Researcher: The surface this nanobody covers is a largely helical face of the phosphocarrier protein HPr from Actinomycetes. These are the starting sequences.

Target: MPDRSVVIASANGLHARPASLFVQAVAASGLAVELTRGDKTLNASSILGLISLGLQHGDEVTLHAEGDNADAVLDDLAGFLGTDHDA

Starting nanobody: QVQLVESGGGLVQPGGSLRLSCAASGFSITLYDMYWVRQAPGKGPEWLSHMNFLGDDTKYTDSVKGRFTISRDNAKNTLYLQMNSLKPDDTAVYYCVAELFLQPGIKYWGQGTQVTVSS

The two are predicted to dock like this:
Amino acid sequence: MPDRSVVIASANGLHARPASLFVQAVAASGLAVELTRGDKTLNASSILGLISLGLQHGDEVTLHAEGDNADAVLDDLAGFLGTDHDA
Amino acid sequence: QVQLVESGGGLVQPGGSLRLSCAASGFSITLYDMYWVRQAPGKGPEWLSHMNFLGDDTKYTDSVKGRFTISRDNAKNTLYLQMNSLKPDDTAVYYCVAELFLQPGIKYWGQGTQVTVSS
């Protein structure tokens, strides 16, 4: 039941470039990572799904994954989302 | 607890081979660019080899190219360095190093394993 909640820190939200990096990391992890914002949950490896959520600065999202290293993977993914990439 | 633990070092004769292992715990190497670095006594660090986080792009410094091979096993969360045709100049402490793909900047260093190449 590893979950990690994080607030989107990028000033312009999770636009195409940071979204692409995030999706690559999810795919590389080999885990099925789900991202939830409000009432919507999607597979975090879907670049189109992720962008369509329109994640803005200050939005809270929850990441979920299962697997032996899921806690460590979610920590790294959440750390990325919690970093301002628009500097 | 995050750790990188190198092993497989030792004393070997010139022309010999060694395989170094770097076991990672507390993080997944699948999210990290991985490096091998060595430091000989009285010298600065030498960055020998790099593998990107996908495992599909590897690079080597000229002094080891053709003799050393970087590889990894994602299921064991372990990085390797196969060292062939060893020379006395390869004597050093060897470290594995991890850099998070998502946030560049070296994040973890191992404690090192000694390799000594001598007759």

Modeller: That face combines small and hydrophobic side chains on two helices with an acidic residue, D76. Numbering is sequential along each chain, with no antibody scheme. All structures and binding effects here are computed from modelled interfaces, and none is measured. Each trial edits the parent sequence, meaning the best nanobody so far, and is compared with it.

Researcher: The first trial is L to R at position 54, in CDR2. Variant and parent bind about equally: true or false?

Modeller: False; the variant is predicted to bind worse. L54 only grazes target A28, and with arginine no reliable pose emerges. A long, charged side chain may be a poor neighbour for alanine's methyl group.

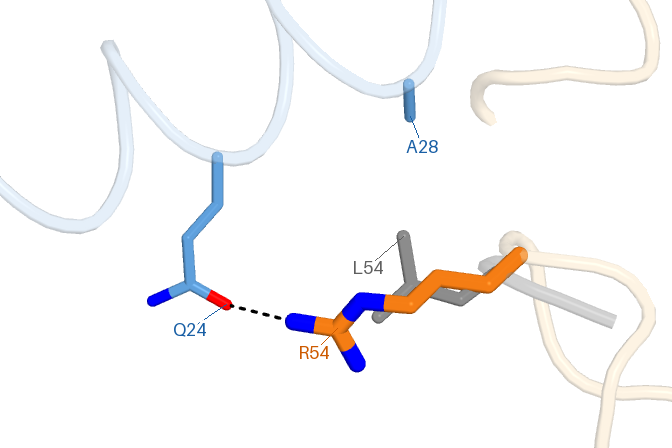
L to R at position 54 near target Q24 and A28, with the old side chain gray, the new one orange and target residues blue. Each close-up shows one of several predicted models, with close polar atoms joined by dashes; the description keeps to bonds found in a majority of the models.

Researcher: Characterise the outcome of Y to F at position 32, in CDR1.

Modeller: Impaired binding is predicted. Y32 rests against target D76 and hydrogen-bonds to it, whereas the variant cannot be placed confidently. Phenylalanine keeps the ring but lacks the hydroxyl, which suggests the carboxylate needs that donor.

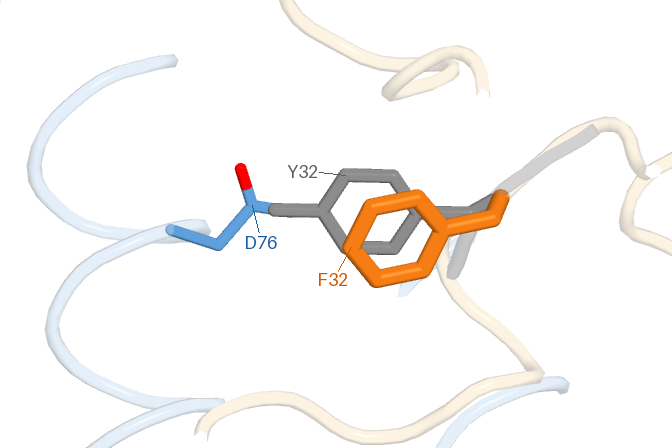
Y to F at position 32, with target D76.

Researcher: Should I expect D to T at position 57, in CDR2, to boost binding?

Modeller: No, expect a decline. The edit removes a negative charge and leaves the pose uncertain, but D57 has no consistent contact with HPr, so the contacts don't explain this.

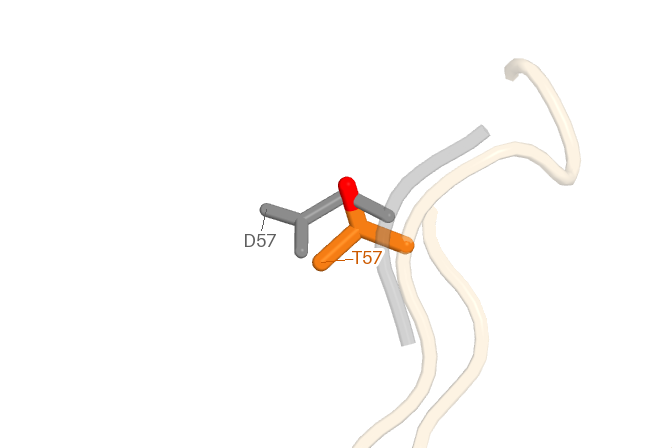
D to T at position 57, with no target residue close enough to draw.

Researcher: Take K to R at position 107, in CDR3. Is it true that binding stays about the same?

Modeller: No; the variant is predicted to bind better and becomes the parent sequence. Both side chains are positive and neither touches the target steadily, so the reason is unclear.

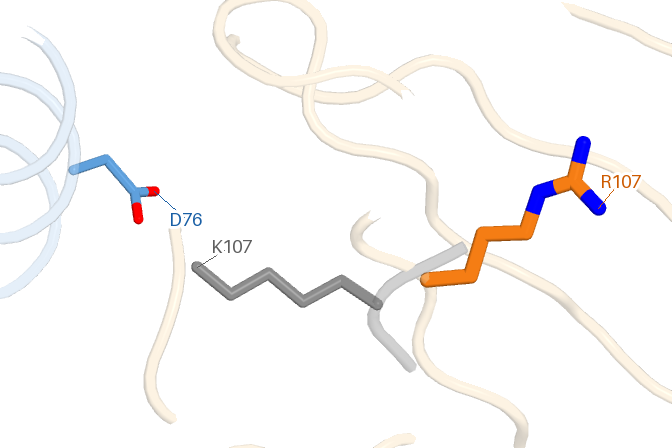
K to R at position 107, with target D76.

Researcher: How would you describe the effect of L to M at position 102, in CDR3?

Modeller: Predicted binding is severely impaired. L102 sits against a hydrophobic patch formed by target L21, A25, L77 and F80, and the variant has no dependable pose. Methionine is hydrophobic too, but unbranched and more flexible, so it may settle less well in this version of the loop.

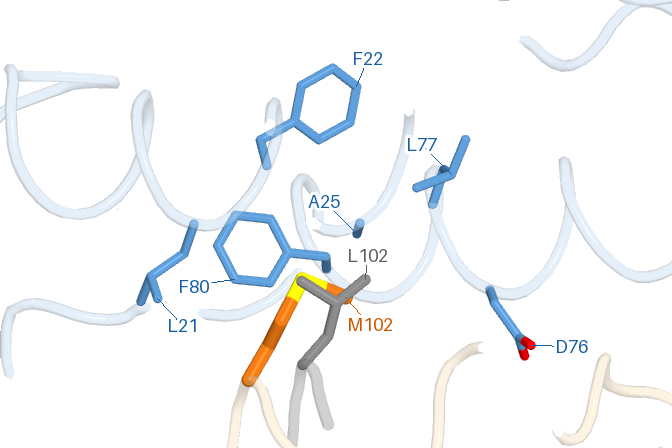
L to M at position 102, with target L21, F22, A25, D76, L77 and F80.

Researcher: Is L to N at position 100, also in CDR3, likely to help?

Modeller: Yes, a boost is predicted, and the edit is carried forward. L100 simply leans on target D76, while N100 hydrogen-bonds to it. An amide donor plausibly suits a carboxylate better than a hydrocarbon does.

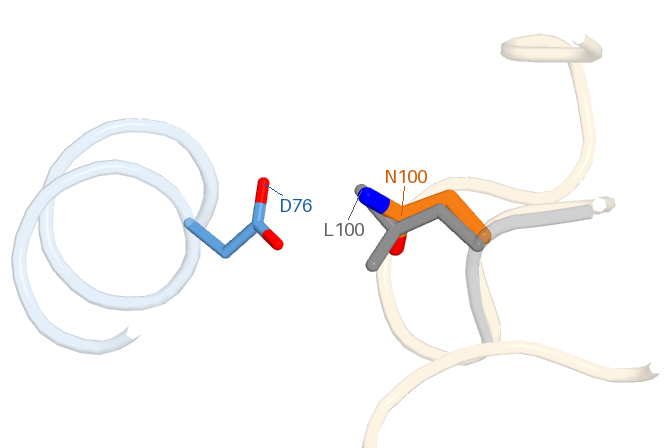
L to N at position 100, with target D76.

Researcher: Now L to M at position 102 returns, with N100 in place. Variant and parent bind about equally: true or false?

Modeller: False; the variant is predicted to bind far worse. Leucine still covers target L21, A25, L77 and F80, and methionine again gives no trustworthy pose. Having N100 nearby is not enough to accommodate it.

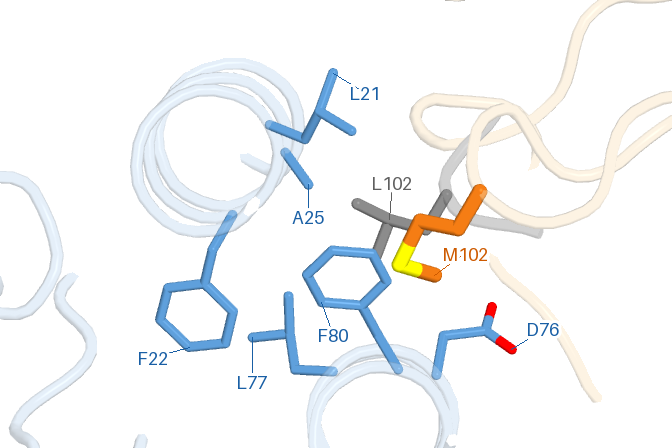
L to M at position 102, laid onto the earlier design's pose, with target L21, F22, A25, D76, L77 and F80.

Researcher: Characterise L to T at position 31, in CDR1.

Modeller: Greatly impaired binding, by prediction. L31 bridges the two target helices, touching A25 and S29 on one and V73 and D76 on the other. The variant's placement is unresolved, perhaps because threonine, shorter and branched beside the backbone, cannot fill that space.

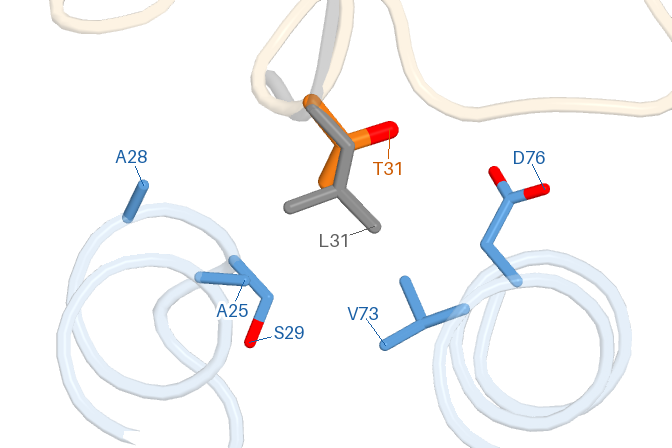
L to T at position 31, laid onto the earlier design's pose, with target A25, A28, S29, V73 and D76.

Researcher: Should I expect a gain from Q to N at position 103, in CDR3?

Modeller: No, expect weaker binding. In this parent, Q103 hydrogen-bonds to target T83. Asparagine has the same amide on a shorter arm and only brushes target D76, G79, F80 and T83, so reach seems to matter. Binder F53 picks up contact with target Q24, apparently without compensating.

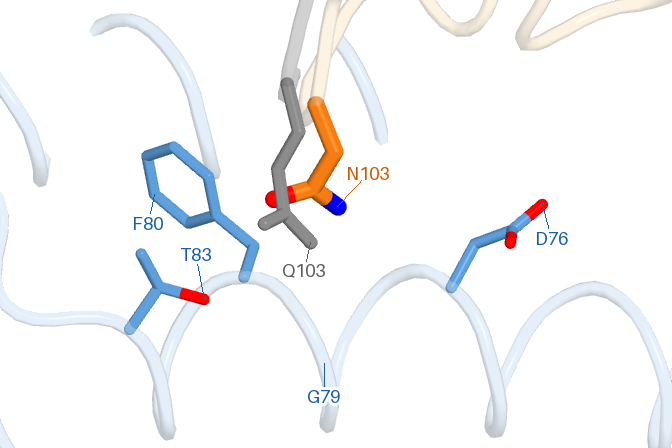
Q to N at position 103, with target D76, G79, F80 and T83.

Researcher: This trial combines G to I at position 26, Y to N at position 32 and L to G at position 54. Is it true that binding is about unchanged?

Modeller: No; predicted binding is far worse, with no convincing pose. In the parent, G26 skims target A72, Y32 bonds to target D76, and L54 now lies against target A28. Losing tyrosine's reach and leucine's side chain could both hurt, but the edits cannot be separated.

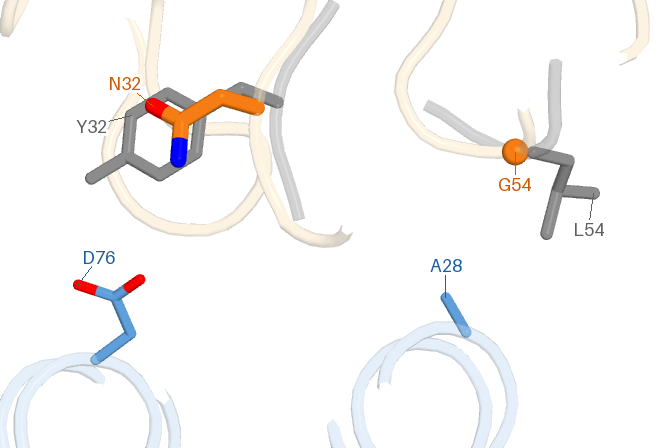
Y to N at position 32 and L to G at position 54, with target A28 and D76.

Researcher: What is the outcome of F to L at position 53, in CDR2?

Modeller: Binding is predicted to weaken. Leucine still meets target A28, and binder S28 gains a hydrogen bond to target N69. However, binder Y32 loses its packing against target D76, and binder Q103 its bond to target T83. The larger ring may help seat the whole nanobody.

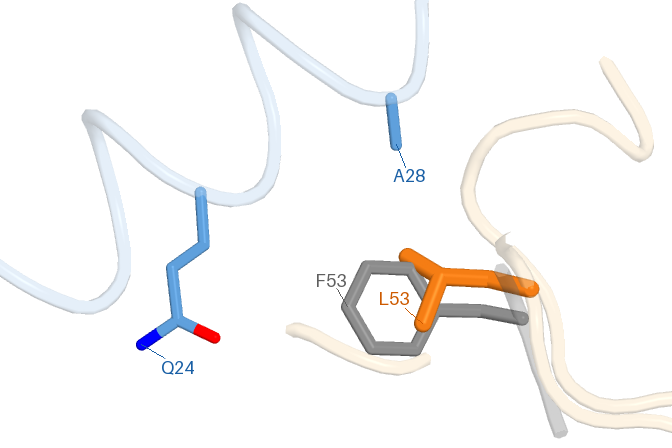
F to L at position 53, with target Q24 and A28.

Researcher: Should I expect a boost from G to R at position 26, S to T at position 28 and N to S at position 100 together?

Modeller: No, expect a steep decline. R26, like the glycine, hardly meets target A72. T28 turns glancing contacts into a hydrogen bond to target N69 and packing on V73, but S100 loses asparagine's bond to target D76.

Elsewhere, binder T30 bonds to the backbone of target A28, and binder L102 gains target D76 while losing L21. Binder L31 and L54 let go of target V73 and A28, respectively. The new bonds seem not to repay these losses, though no single edit can be blamed.

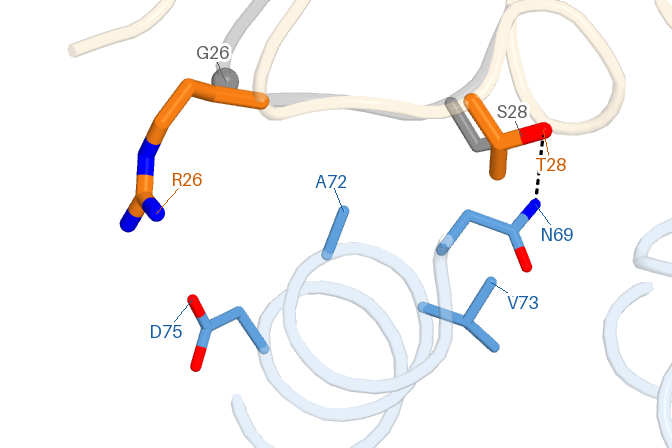
S to T at position 28 and G to R at position 26, with target N69, A72, V73 and D75.

Researcher: Consider F to I at position 27, L to M at position 102 and G to S at position 105. Variant and parent bind about equally: true or false?

Modeller: False; the variant is predicted to bind better, and all three edits enter the parent sequence. M102 keeps leucine's contacts with target A25, L77 and F80, trading L21 for D76. F27 grazes target A72 and D76, I27 only A72, and position 105 has no steady contact either way. Binder Q103 gains packing on target H85, while binder N100 loses its bond to D76.

Since methionine alone fares badly, its companions may shape the loops to accommodate it. That is an inference, and the credit belongs to the combination.

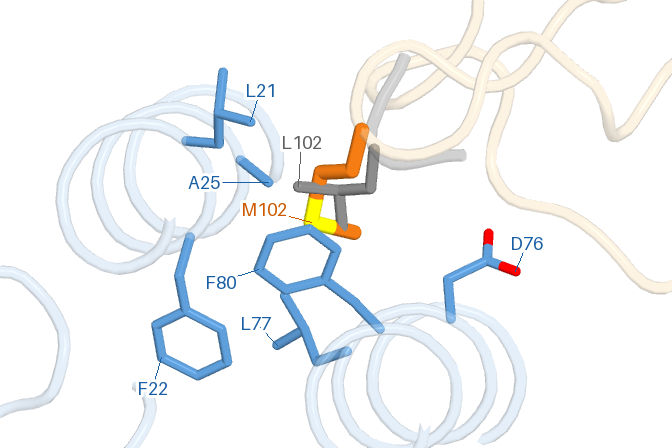
L to M at position 102, with target L21, F22, A25, D76, L77 and F80.

Researcher: Characterise Y to F at position 32, L to R at position 54 and Q to R at position 103 in combination.

Modeller: Predicted binding is badly impaired, and the pose is in doubt. The parent's Y32 bonds to target D76, L54 covers target A28, and Q103 bonds to target T83 while touching F80 and H85. The first two edits are each unfavorable alone in earlier trials, so this says little about R103.

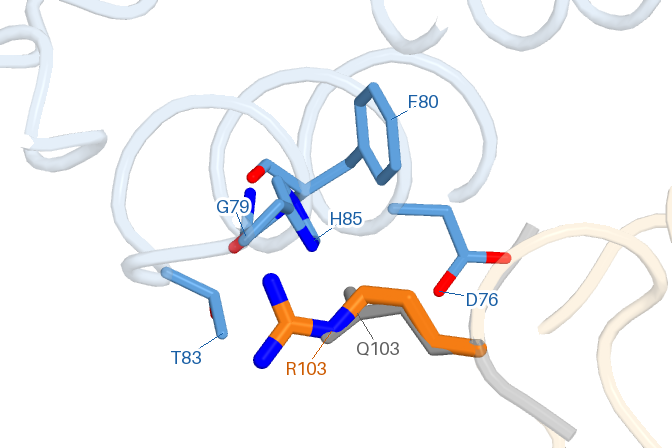
Q to R at position 103, laid onto the earlier design's pose, with target D76, G79, F80, T83 and H85.

Researcher: Are I to V at position 27, L to I at position 31 and M to Y at position 102 likely to improve binding?

Modeller: No, expect a large drop, without a credible pose. I27 is only marginally near target A72, but L31 spans the target helices and M102 covers the patch around target L77 and F80. Isoleucine's different branching or tyrosine's bulk might spoil the fit; the trial cannot tell which.

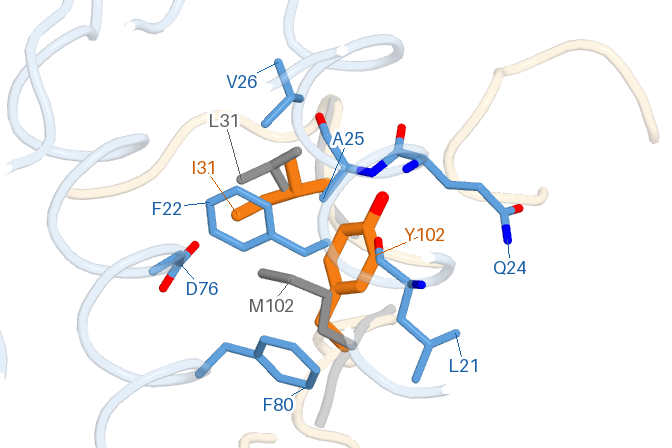
M to Y at position 102 and L to I at position 31, laid onto the earlier design's pose, with target L21, F22, Q24, A25, V26, D76 and F80.

Researcher: Take F to K at position 53, F to T at position 101 and M to T at position 102. Is it true that these match the parent?

Modeller: No; the prediction is far worse binding and no settled placement. In the parent, F53 rests on target A28, F101 on target L21 and Q24, and M102 on target A25, D76, L77 and F80. Charged or small polar replacements probably remove too much hydrophobic surface collectively.

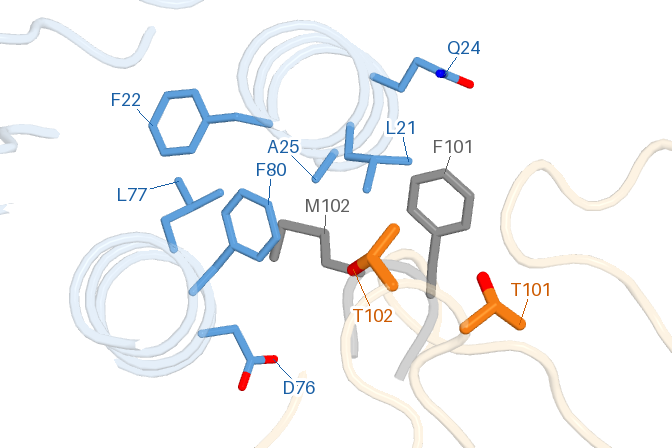
M to T at position 102 and F to T at position 101, laid onto the earlier design's pose, with target L21, F22, Q24, A25, D76, L77 and F80.

Researcher: How would you characterise Q to R at position 103 on its own?

Modeller: Predicted binding is essentially unchanged, so the parent keeps glutamine. Arginine retains the bond to target T83 and contact with F80, adds a bond to the G79 backbone, and packs on G79 and T83, but gives up H85. Binder N100 also regains its bond to target D76. A long donor seems to fit here, yet extra hydrogen bonds need not bring a gain.

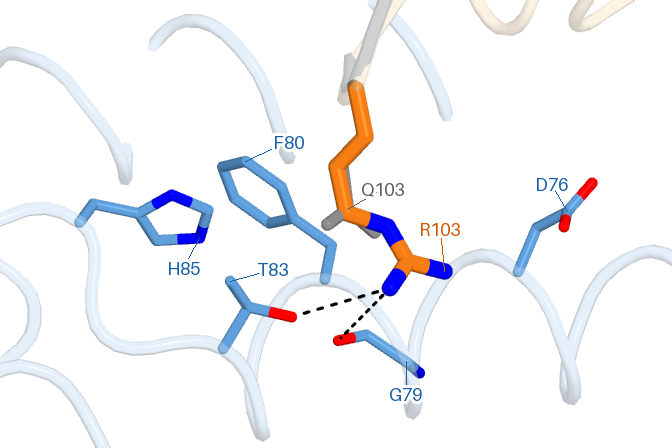
Q to R at position 103, with target D76, G79, F80, T83 and H85.

Researcher: Should I expect Y to F at position 32 to boost binding in the current parent?

Modeller: No, expect a sharp decline. Y32 still touches and bonds to target D76, and phenylalanine again leaves the pose uncertain. Seeing this in different parents strengthens the case for the hydroxyl.

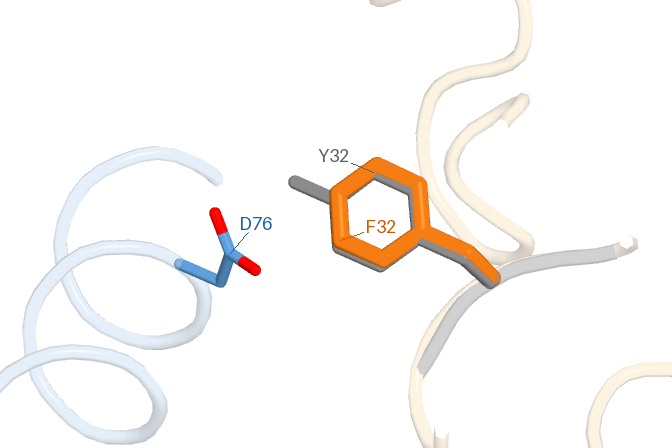
Y to F at position 32, laid onto the earlier design's pose, with target D76.

Researcher: Try G to M at position 26, T to Y at position 30 and Q to F at position 103. Binding is about equal: true or false?

Modeller: False; it is predicted to be far worse, with no reliable pose. G26 skims target A72, and T30 skims target A28 and S29, so larger residues might crowd those edges. Phenylalanine also cannot reproduce glutamine's bond to target T83. Any of these could contribute.

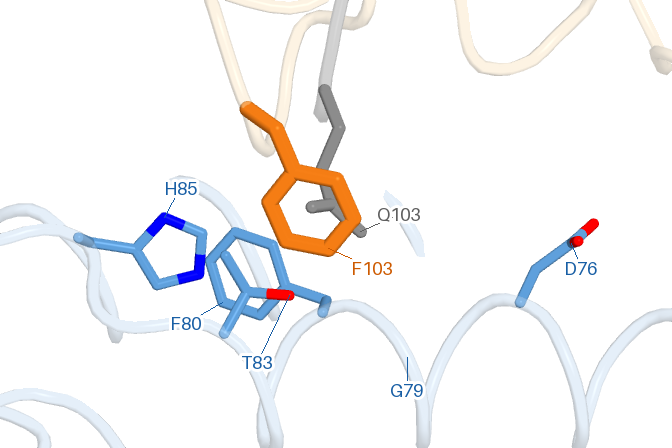
Q to F at position 103, with target D76, G79, F80, T83 and H85.

Researcher: Which design is best overall?

Modeller: The one carrying F to I at position 27, L to N at position 100, L to M at position 102, G to S at position 105 and K to R at position 107. It is predicted to bind far better than the start, with moderate confidence in its interface.

Final nanobody: QVQLVESGGGLVQPGGSLRLSCAASGISITLYDMYWVRQAPGKGPEWLSHMNFLGDDTKYTDSVKGRFTISRDNAKNTLYLQMNSLKPDDTAVYYCVAENFMQPSIRYWGQGTQVTVSS

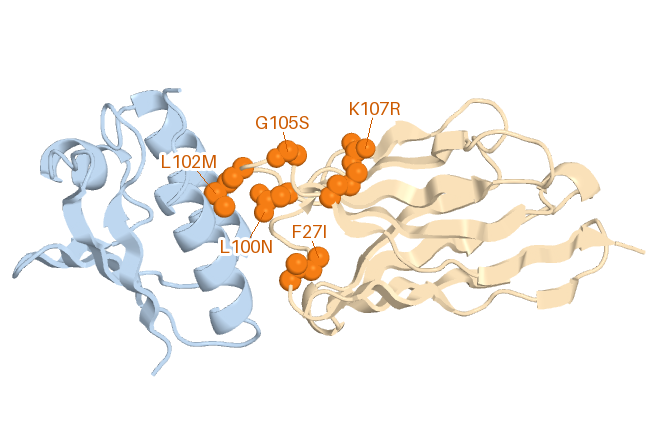
The whole final complex, with the target pale blue, the binder pale orange and side chains that differ from the start as orange spheres.

Researcher: What does this target want from a binder?

Modeller: The predictions favor hydrophobic cover for its helices: binder L31 between them, F53 and L54 on target A28, F101 on target L21 and Q24, and position 102 on target A25, L77 and F80. Leucine suits that last position, with methionine favored only alongside I27 and S105.

They also favor well-placed donors: binder Y32 for target D76, and a long side chain, glutamine or arginine, at position 103 for target T83. Asparagine is preferred to leucine at position 100, although its bond to D76 comes and goes. R107 and D57 are favored for reasons the contacts leave open.

The predictions argue against removing the hydroxyl at position 32, shortening position 103, shrinking positions 31 or 53, putting arginine at position 54, and trading established hydrophobic packing for new hydrogen bonds at the rim.